The target, an isochorismatase-like domain-containing protein from Finegoldia: MEKFNVNKDDMIILLIDLQEKLVPVLHDNEYVINHTKAVLEMARIYDIPVITTRQYPKGLGDTVECLKEYETKVFDKVDFTAKLDDVMNEIKKTGRKQIVVVGAETHICVYQTIRDLIDDYKMIVLEDCVTSRRVENKMNAIANFREMNCLVINSETLIFDILKRAGSAEFKTLSKLIK

The starting design, a 67-residue minibinder: NRAREIMSRFDLDDPEGREAHNVFYTIYYILGEIGPVPEVVRQFLDAAEDFSPEYAELFLEMAREFQ

Predicted complex (target, then binder):
Amino acid sequence: MEKFNVNKDDMIILLIDLQEKLVPVLHDNEYVINHTKAVLEMARIYDIPVITTRQYPKGLGDTVECLKEYETKVFDKVDFTAKLDDVMNEIKKTGRKQIVVVGAETHICVYQTIRDLIDDYKMIVLEDCVTSRRVENKMNAIANFREMNCLVINSETLIFDILKRAGSAEFKTLSKLIK
Amino acid sequence: NRAREIMSRFDLDDPEGREAHNVFYTIYYILGEIGPVPEVVRQFLDAAEDFSPEYAELFLEMAREFQ
């Protein structure tokens, strides 16, 4: 099935709204941040582009400190969807068609972004890298993503699929971050 | 409730109205859950400065409800 074939050379990471005032109130935030960091480290190792959004940073603040080193292109928004002209221009510059979505909130900004892009891109959600303030909202959105022909996997599945085999240095580094 | 009444008065067919509505939502439903109340009030007052008078008044109205 082509839906389940991931290709690191055709991939982008879209990091949505993991901000200073929002993250502390998210369900399972430490777990989600740690797994998101592992995915971003993988992106750095394999030169996978990362595009970041921030919702109303005047109120919600900056991307959380531990993820800032992975930022390259950052776009501010008040729309809930990340389908912004600026963001789409950056995605189009890459020529890449597989978008891995991480961030929050799963049922608002993540949901609207996936719905807006699903007809034009292969959308991949990492269920251990997305969350909401309430777990019920996250779980409902995840169920809807599966209905939308979105690939729902987790960080470990993605990282091991990209690795294909146990590589010595990369495998050790990434395996340690995932646990 | 009062926040929903105020939010219904943003004109969502107007691009500025939609932007203001989304900012109001972010302050009320996200920052409002976090607190503290003086910070939420400050955010409403600050946001009012970014919009046309009609929308700005909605932010000021909500700030008064917290005080």

The binder met the target mainly through its second helix. One end lay against the target's loop residues Y56, V78 and F80, the middle reached G59 and L60, and the other end met K21, V25, R133 and R134. From the binder's third helix, D50 formed a salt bridge with the target's K58. All structures and outcomes here came from computer prediction, and none was measured in an experiment. Each design was made from the best design so far and compared with it.

The first design carried T26I+A47L. The binder's T26 rested against the target's Y56 and L60, while A47 only grazed Y56. Predicted binding was reduced. I26 kept the threonine's neighbours and also reached the target's Q55 and F80, whereas L47 still hardly met Y56. The added contact brought no benefit, perhaps because one of the larger side chains fitted awkwardly.

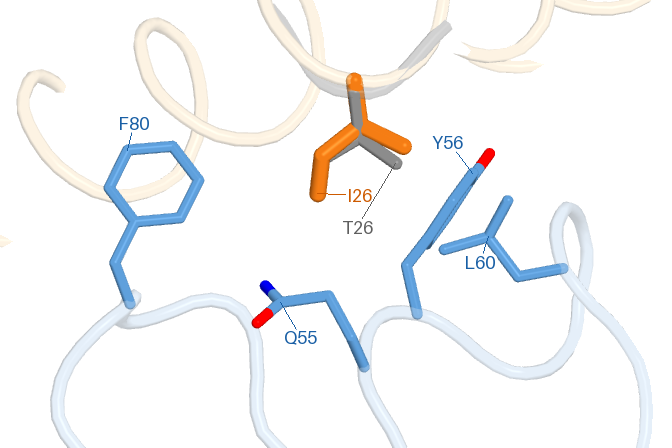
T26I among the target's Q55, Y56, L60 and F80, with the old side chain in gray, the new one in orange and target residues in blue. In every panel, a dashed line is a polar contact in that particular model; only those that persist from model to model count as bonds in the text.

Next came N22H+E33L. The binder's N22 hydrogen-bonded to the backbone of the target's V78 and lay against V78 and F80, and E33 formed salt bridges with the target's R133 and R134. Predicted binding was greatly reduced. H22 preserved the asparagine's contacts and added a hydrogen bond to the target's D79, but L33 merely leaned on R133. Losing the negative charge beside the arginines was a likely cause, although the histidine may have contributed.

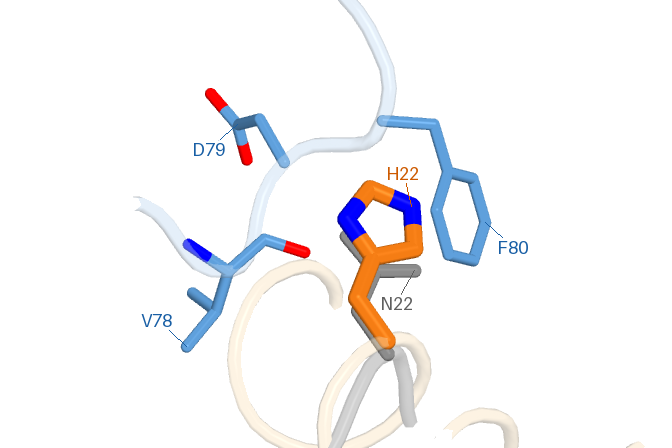
N22H beside the target's V78, D79 and F80.

T26Q+Y29R+L31Y changed the middle of the second helix. T26 had touched the target's Y56 and L60, the backbone of Y29 had hydrogen-bonded to R133, and L31 had covered G59 and L60. This design's predicted binding was sharply reduced. It could not be placed reliably on the target, so its contacts were unknown. An arginine near the target's R133 might have been repelled, and the other edits might have crowded the surface around L60.

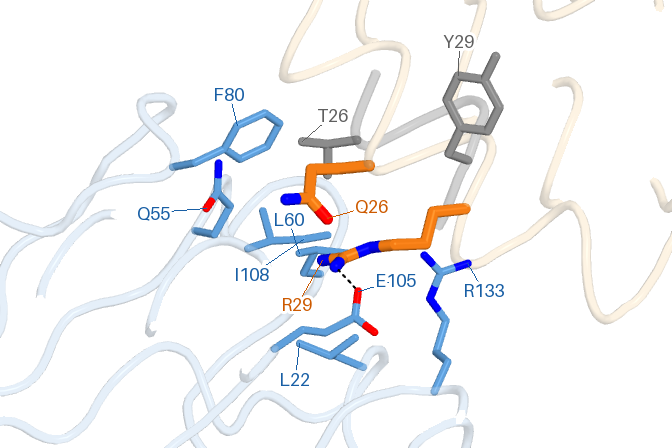
T26Q and Y29R, with target residues including Q55, L60, F80 and R133.

In Y25W+I34S, the binder gave up a tyrosine that lay on the target's F80 and an isoleucine that met the target's K21 and V25. Predicted binding was essentially unchanged. W25 spanned the target's F80 and I108, S34 only brushed V25, and the binder's I30 picked up the target's L22. A broader nonpolar contact at one position may have offset a smaller one at the other.

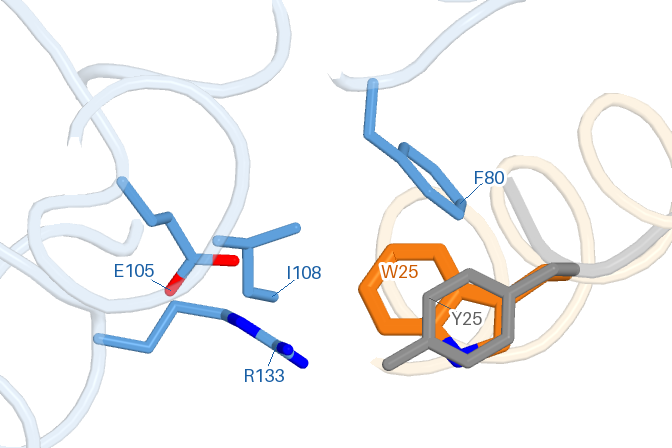
Y25W near the target's F80, E105, I108 and R133.

Y29A+Q43T followed. The binder's Y29 held the target's R133 through its backbone, and Q43 skimmed Y56, K58 and G59 from the third helix. The pair left predicted binding about where it was. A29 made the same backbone hydrogen bond, T43 stayed at the fringe, and the binder's E39 gained a salt bridge with the target's K21. Since a backbone bond needs no particular side chain, the tyrosine ring was probably contributing little.

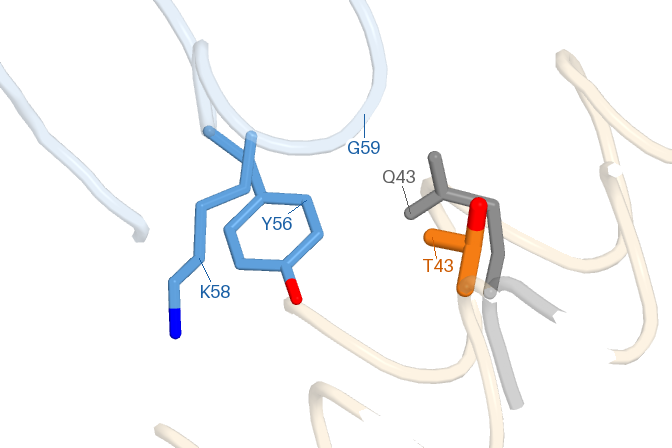
Q43T next to the target's Y56, K58 and G59.

N22H+T26N+Q43N altered the binder's link to the target's V78 and F80 at N22, its contact with Y56 and L60 at T26, and the lightly engaged Q43. Here predicted binding was reduced. H22 bonded to the target's D79 but lost the V78 backbone, which N26 took over while also bonding to Q55 and leaving L60. N43 remained marginal. Despite some gains elsewhere, the binder's E19 and V23 came away from V78, and Y29 lost its bond to R133. The new polar contacts seemed to come at the cost of the helix's original seating.

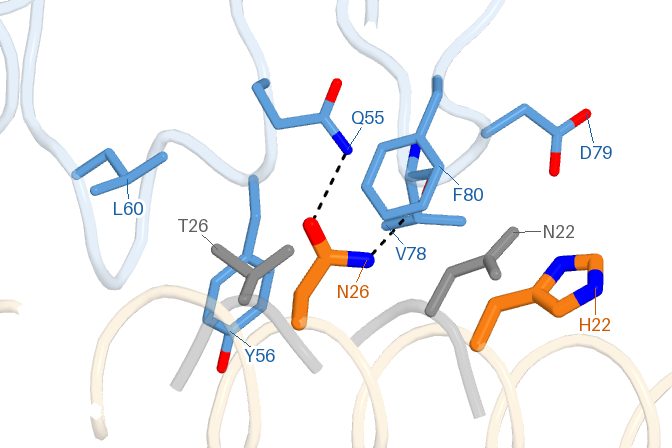
T26N and N22H with the target's Q55, Y56, L60, V78, D79 and F80.

E19A+G35V edited both ends of the second helix. The binder's E19 lay against the target's V78, and G35, in the following loop, had no lasting contact. Predicted binding was improved, and this became the best design so far. A19 scarcely touched V78, and V35 just reached the target's K21, so the contacts did not explain the gain. Removing a charge beside a nonpolar valine might have helped, as might alanine's preference for helices or a stiffer loop without glycine.

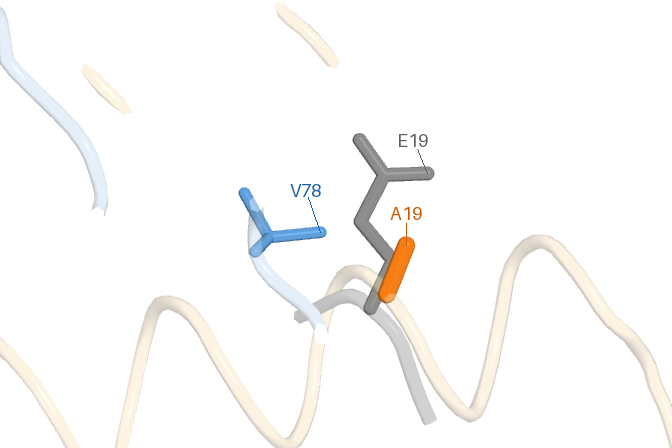
E19A beside the target's V78.

On that new background, E49K+D50E changed neighbours in the third helix. E49 made no sustained contact with the target, while D50 paired with its K58. There was no appreciable change in predicted binding, and the edits were set aside. K49 stayed out of the interface, and the longer E50 kept the salt bridge while lying against K58. Either acid appeared able to serve this lysine.

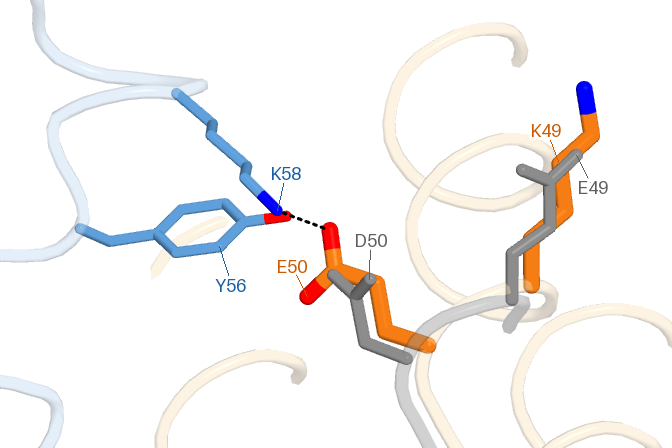
D50E and E49K with the target's Y56 and K58.

The next design was D46E+A47R. The binder's D46 made glancing contact with the target's K58, as A47 did with Y56. Predicted binding was strongly reduced. E46 lost touch with the target, and R47 pressed against Y56 with its positive charge close to K58. The binder's L31 and Q43 also gained contact with Y56, but repulsion from the lysine, or crowding where an alanine had been, probably outweighed this.

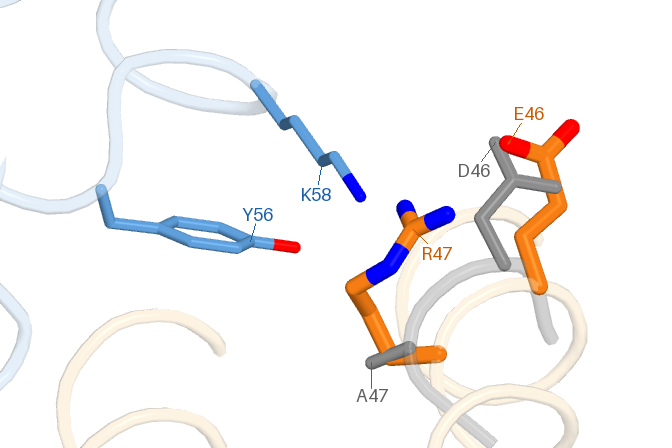
A47R and D46E near the target's Y56 and K58.

I34S+D50E combined edits previously seen with other partners. The binder's I34 sat against the target's K21 and V25, and D50 was salt-bridged to K58. Together they improved predicted binding, and both were carried forward. S34 hydrogen-bonded to the backbone of K21, and the binder's L31 and V35 settled against that lysine. E50 kept the salt bridge and added a hydrogen bond to the target's Y56. A small hydroxyl side chain may have let this end of the helix sit closer. Neither hydrogen bond had appeared in the earlier pairings, suggesting that these edits depended on their surroundings.

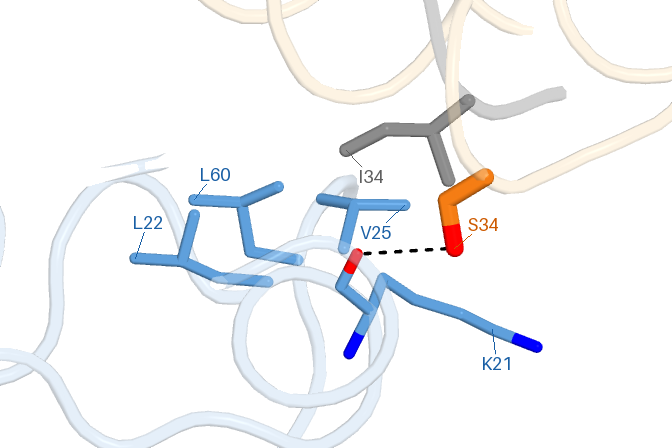
I34S among the target's K21, L22, V25 and L60.

Y25W+Y29E+V40Q was then added. By now the binder's Y25 touched the target's F80 and I108 and hydrogen-bonded to R133. Y29 held R133 through its backbone, and V40 was outside the interface. Predicted binding was improved, making this the best design so far. W25 kept F80 and I108 but gave up the hydrogen bond, while E29 formed a salt bridge with R133, which the binder's I30 also touched. Q40 made no regular contact. The charge pair was a plausible source of the gain, possibly helped by tryptophan leaving R133 free, but no edit was tested alone.

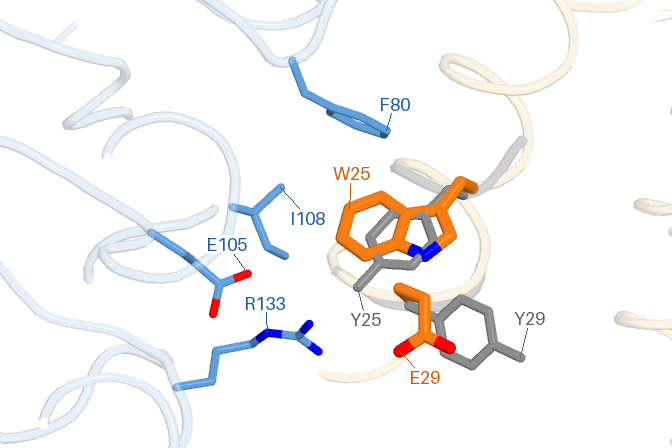
Y25W and Y29E with the target's F80, E105, I108 and R133.

N22F+L31S+E33K ran along the second helix. N22 bonded to the target's V78 backbone and touched F80, L31 lay across K21, G59 and L60, and E33 touched V25 while pairing with R133 and R134. The result was a steep reduction in predicted binding. No trustworthy arrangement of the complex emerged. Any of the edits could have been responsible, since phenylalanine cannot make a side-chain hydrogen bond, serine offers little nonpolar surface, and lysine would bring a positive charge toward the arginines.

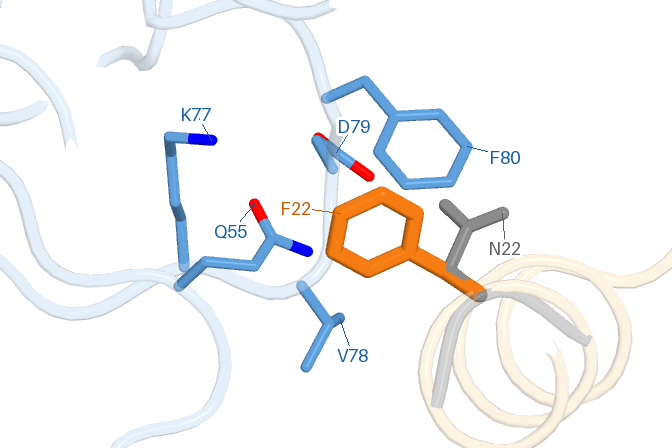
N22F, overlaid on the earlier design's pose, with target residues including V78, D79 and F80.

With I30Y+L31I, adjacent nonpolar residues of the binder changed. I30 nestled among the target's L22, L60 and R133, and L31 met K21, G59 and L60. Predicted binding was markedly reduced. Y30 kept its neighbours and hydrogen-bonded to the target's E105, while I31 lost K21. In the third helix, Q43 lost a hydrogen bond to the target's K58 backbone and E50 no longer lay against Y56. The bulky ring or the differently branched isoleucine may have shifted the whole binder.

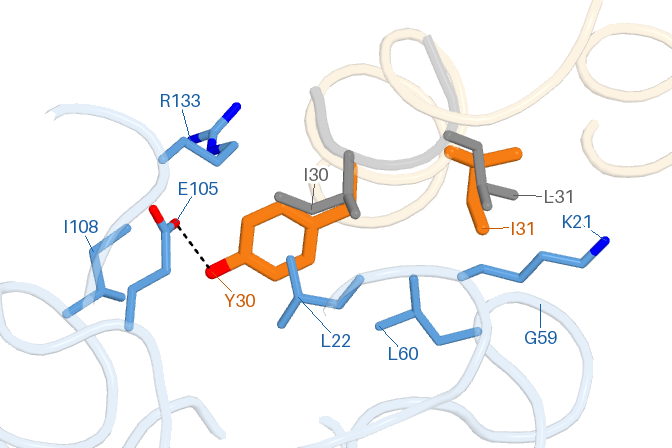
I30Y and L31I amid target residues including K21, L22, L60, E105 and R133.

Then came V23L+W25Y+A47W. The binder's V23 touched the target's Y56 and V78, W25 covered F80 and I108, and A47 lay just within reach of Y56. Predicted binding was heavily reduced. L23 lost V78, while W47 and Q43 both lay against Y56 and hydrogen-bonded to it. Y25 regained its bond to the target's R133, but the binder's E29 lost its salt bridge there and N22 lost the V78 backbone. Tyrosine had served at position 25 before, so extra bulk around Y56 seemed the likelier cause.

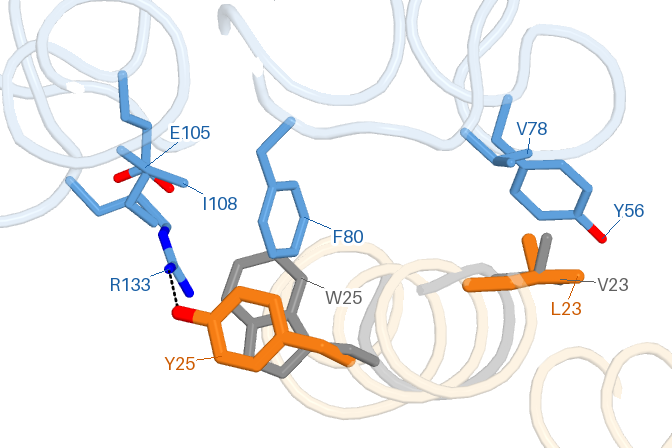
W25Y and V23L with target residues including Y56, V78, F80, I108 and R133.

R2K+A3G involved the binder's first helix, where neither residue had a persistent target contact. Predicted binding stayed much the same, and the edits were not kept. K2 and G3 also lay away from the target, which probably explained the tolerance, although the binder's E50 lost some contact with the target's Y56.

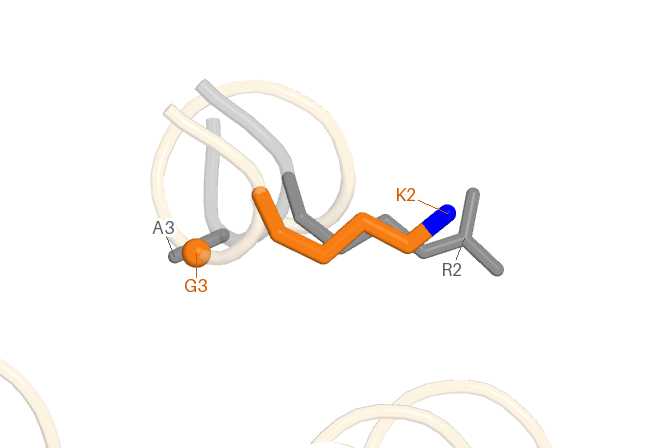
R2K and A3G, with no target residue near enough to be drawn.

In L31F+V35A, the binder's L31 had been resting on the target's K21, G59 and L60, and V35 on K21. These edits reduced predicted binding. F31 kept K21 and G59 but lost L60, A35 fell out of contact, and the binder's S34 lost its hydrogen bond to the K21 backbone. A flat ring and a shortened loop residue apparently fitted this corner less snugly than leucine and valine.

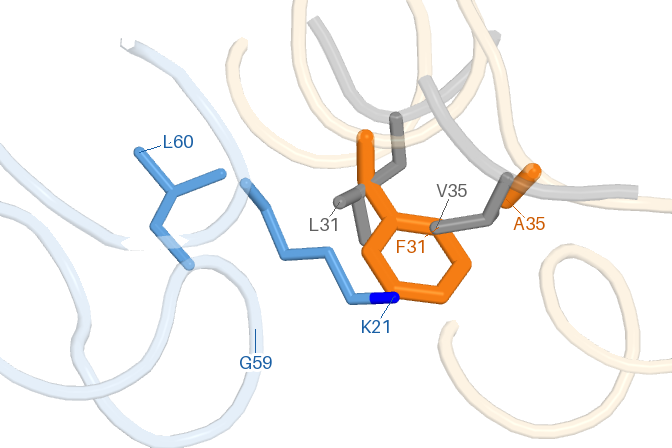
L31F and V35A beside the target's K21, G59 and L60.

R18K+L45R replaced binder residues in the second and third helices, neither in regular contact with the target. Predicted binding was about unchanged, and the best design so far stood. K18 and R45 likewise stayed clear of the target, so the added charge probably had little to act on.

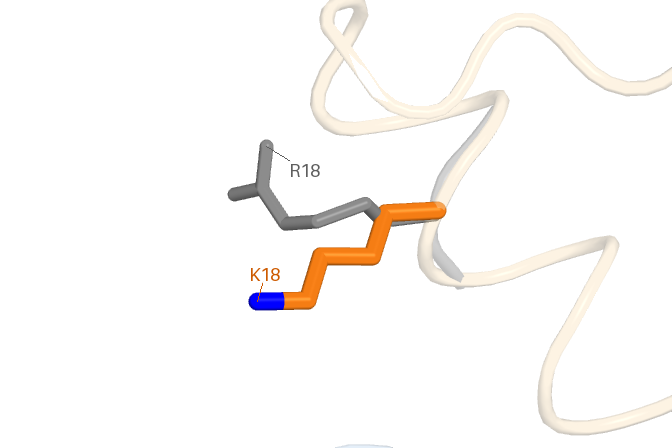
R18K, with no target residue within drawing range.

The best design overall carried E19A+Y25W+Y29E+I34S+G35V+V40Q+D50E. Its predicted binding was greatly improved over the start, and its interface was modelled with confidence.

Its sequence: NRAREIMSRFDLDDPEGRAAHNVFWTIYEILGESVPVPEQVRQFLDAAEEFSPEYAELFLEMAREFQ

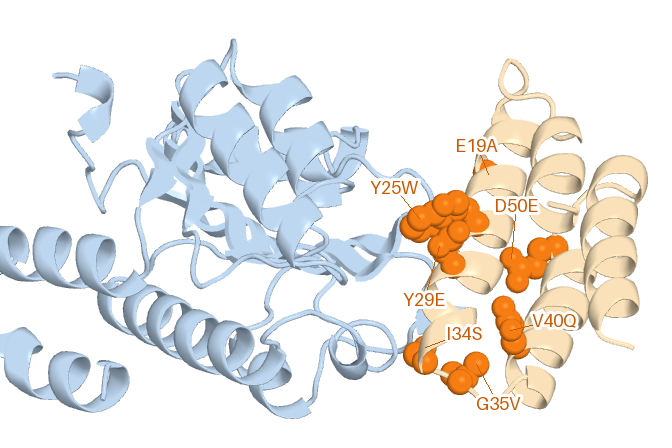
The whole final complex, with the target in pale blue, the binder in pale orange and side chains that differ from the start as orange spheres.

For this target, the predictions favored a closely fitted second helix with acidic side chains facing the target's positive charges. The binder's E29 paired with R133, E33 with R133 and R134, and E50, from the third helix, with K58. Between these sites, the binder's modestly sized V23, T26, I27, I30 and L31 covered the target's surface around Y56 and L60, while an aromatic residue at 25 lay over F80 and I108. Small polar side chains suited the exposed target backbone, with the binder's N22 bonding to V78 and S34 to K21. The binder's V35 supported the K21 corner, and Q43 bonded to the K58 backbone.

The predictions disfavored designs that removed the acid at binder position 33, put positive charge near the target's arginines or K58, enlarged A47, or replaced N22, T26, I30 or L31. Because edits always came in groups, these are patterns and not effects proven for single residues. Across them, an extra hydrogen bond or a larger side chain was seldom favored when it displaced contacts the binder already had.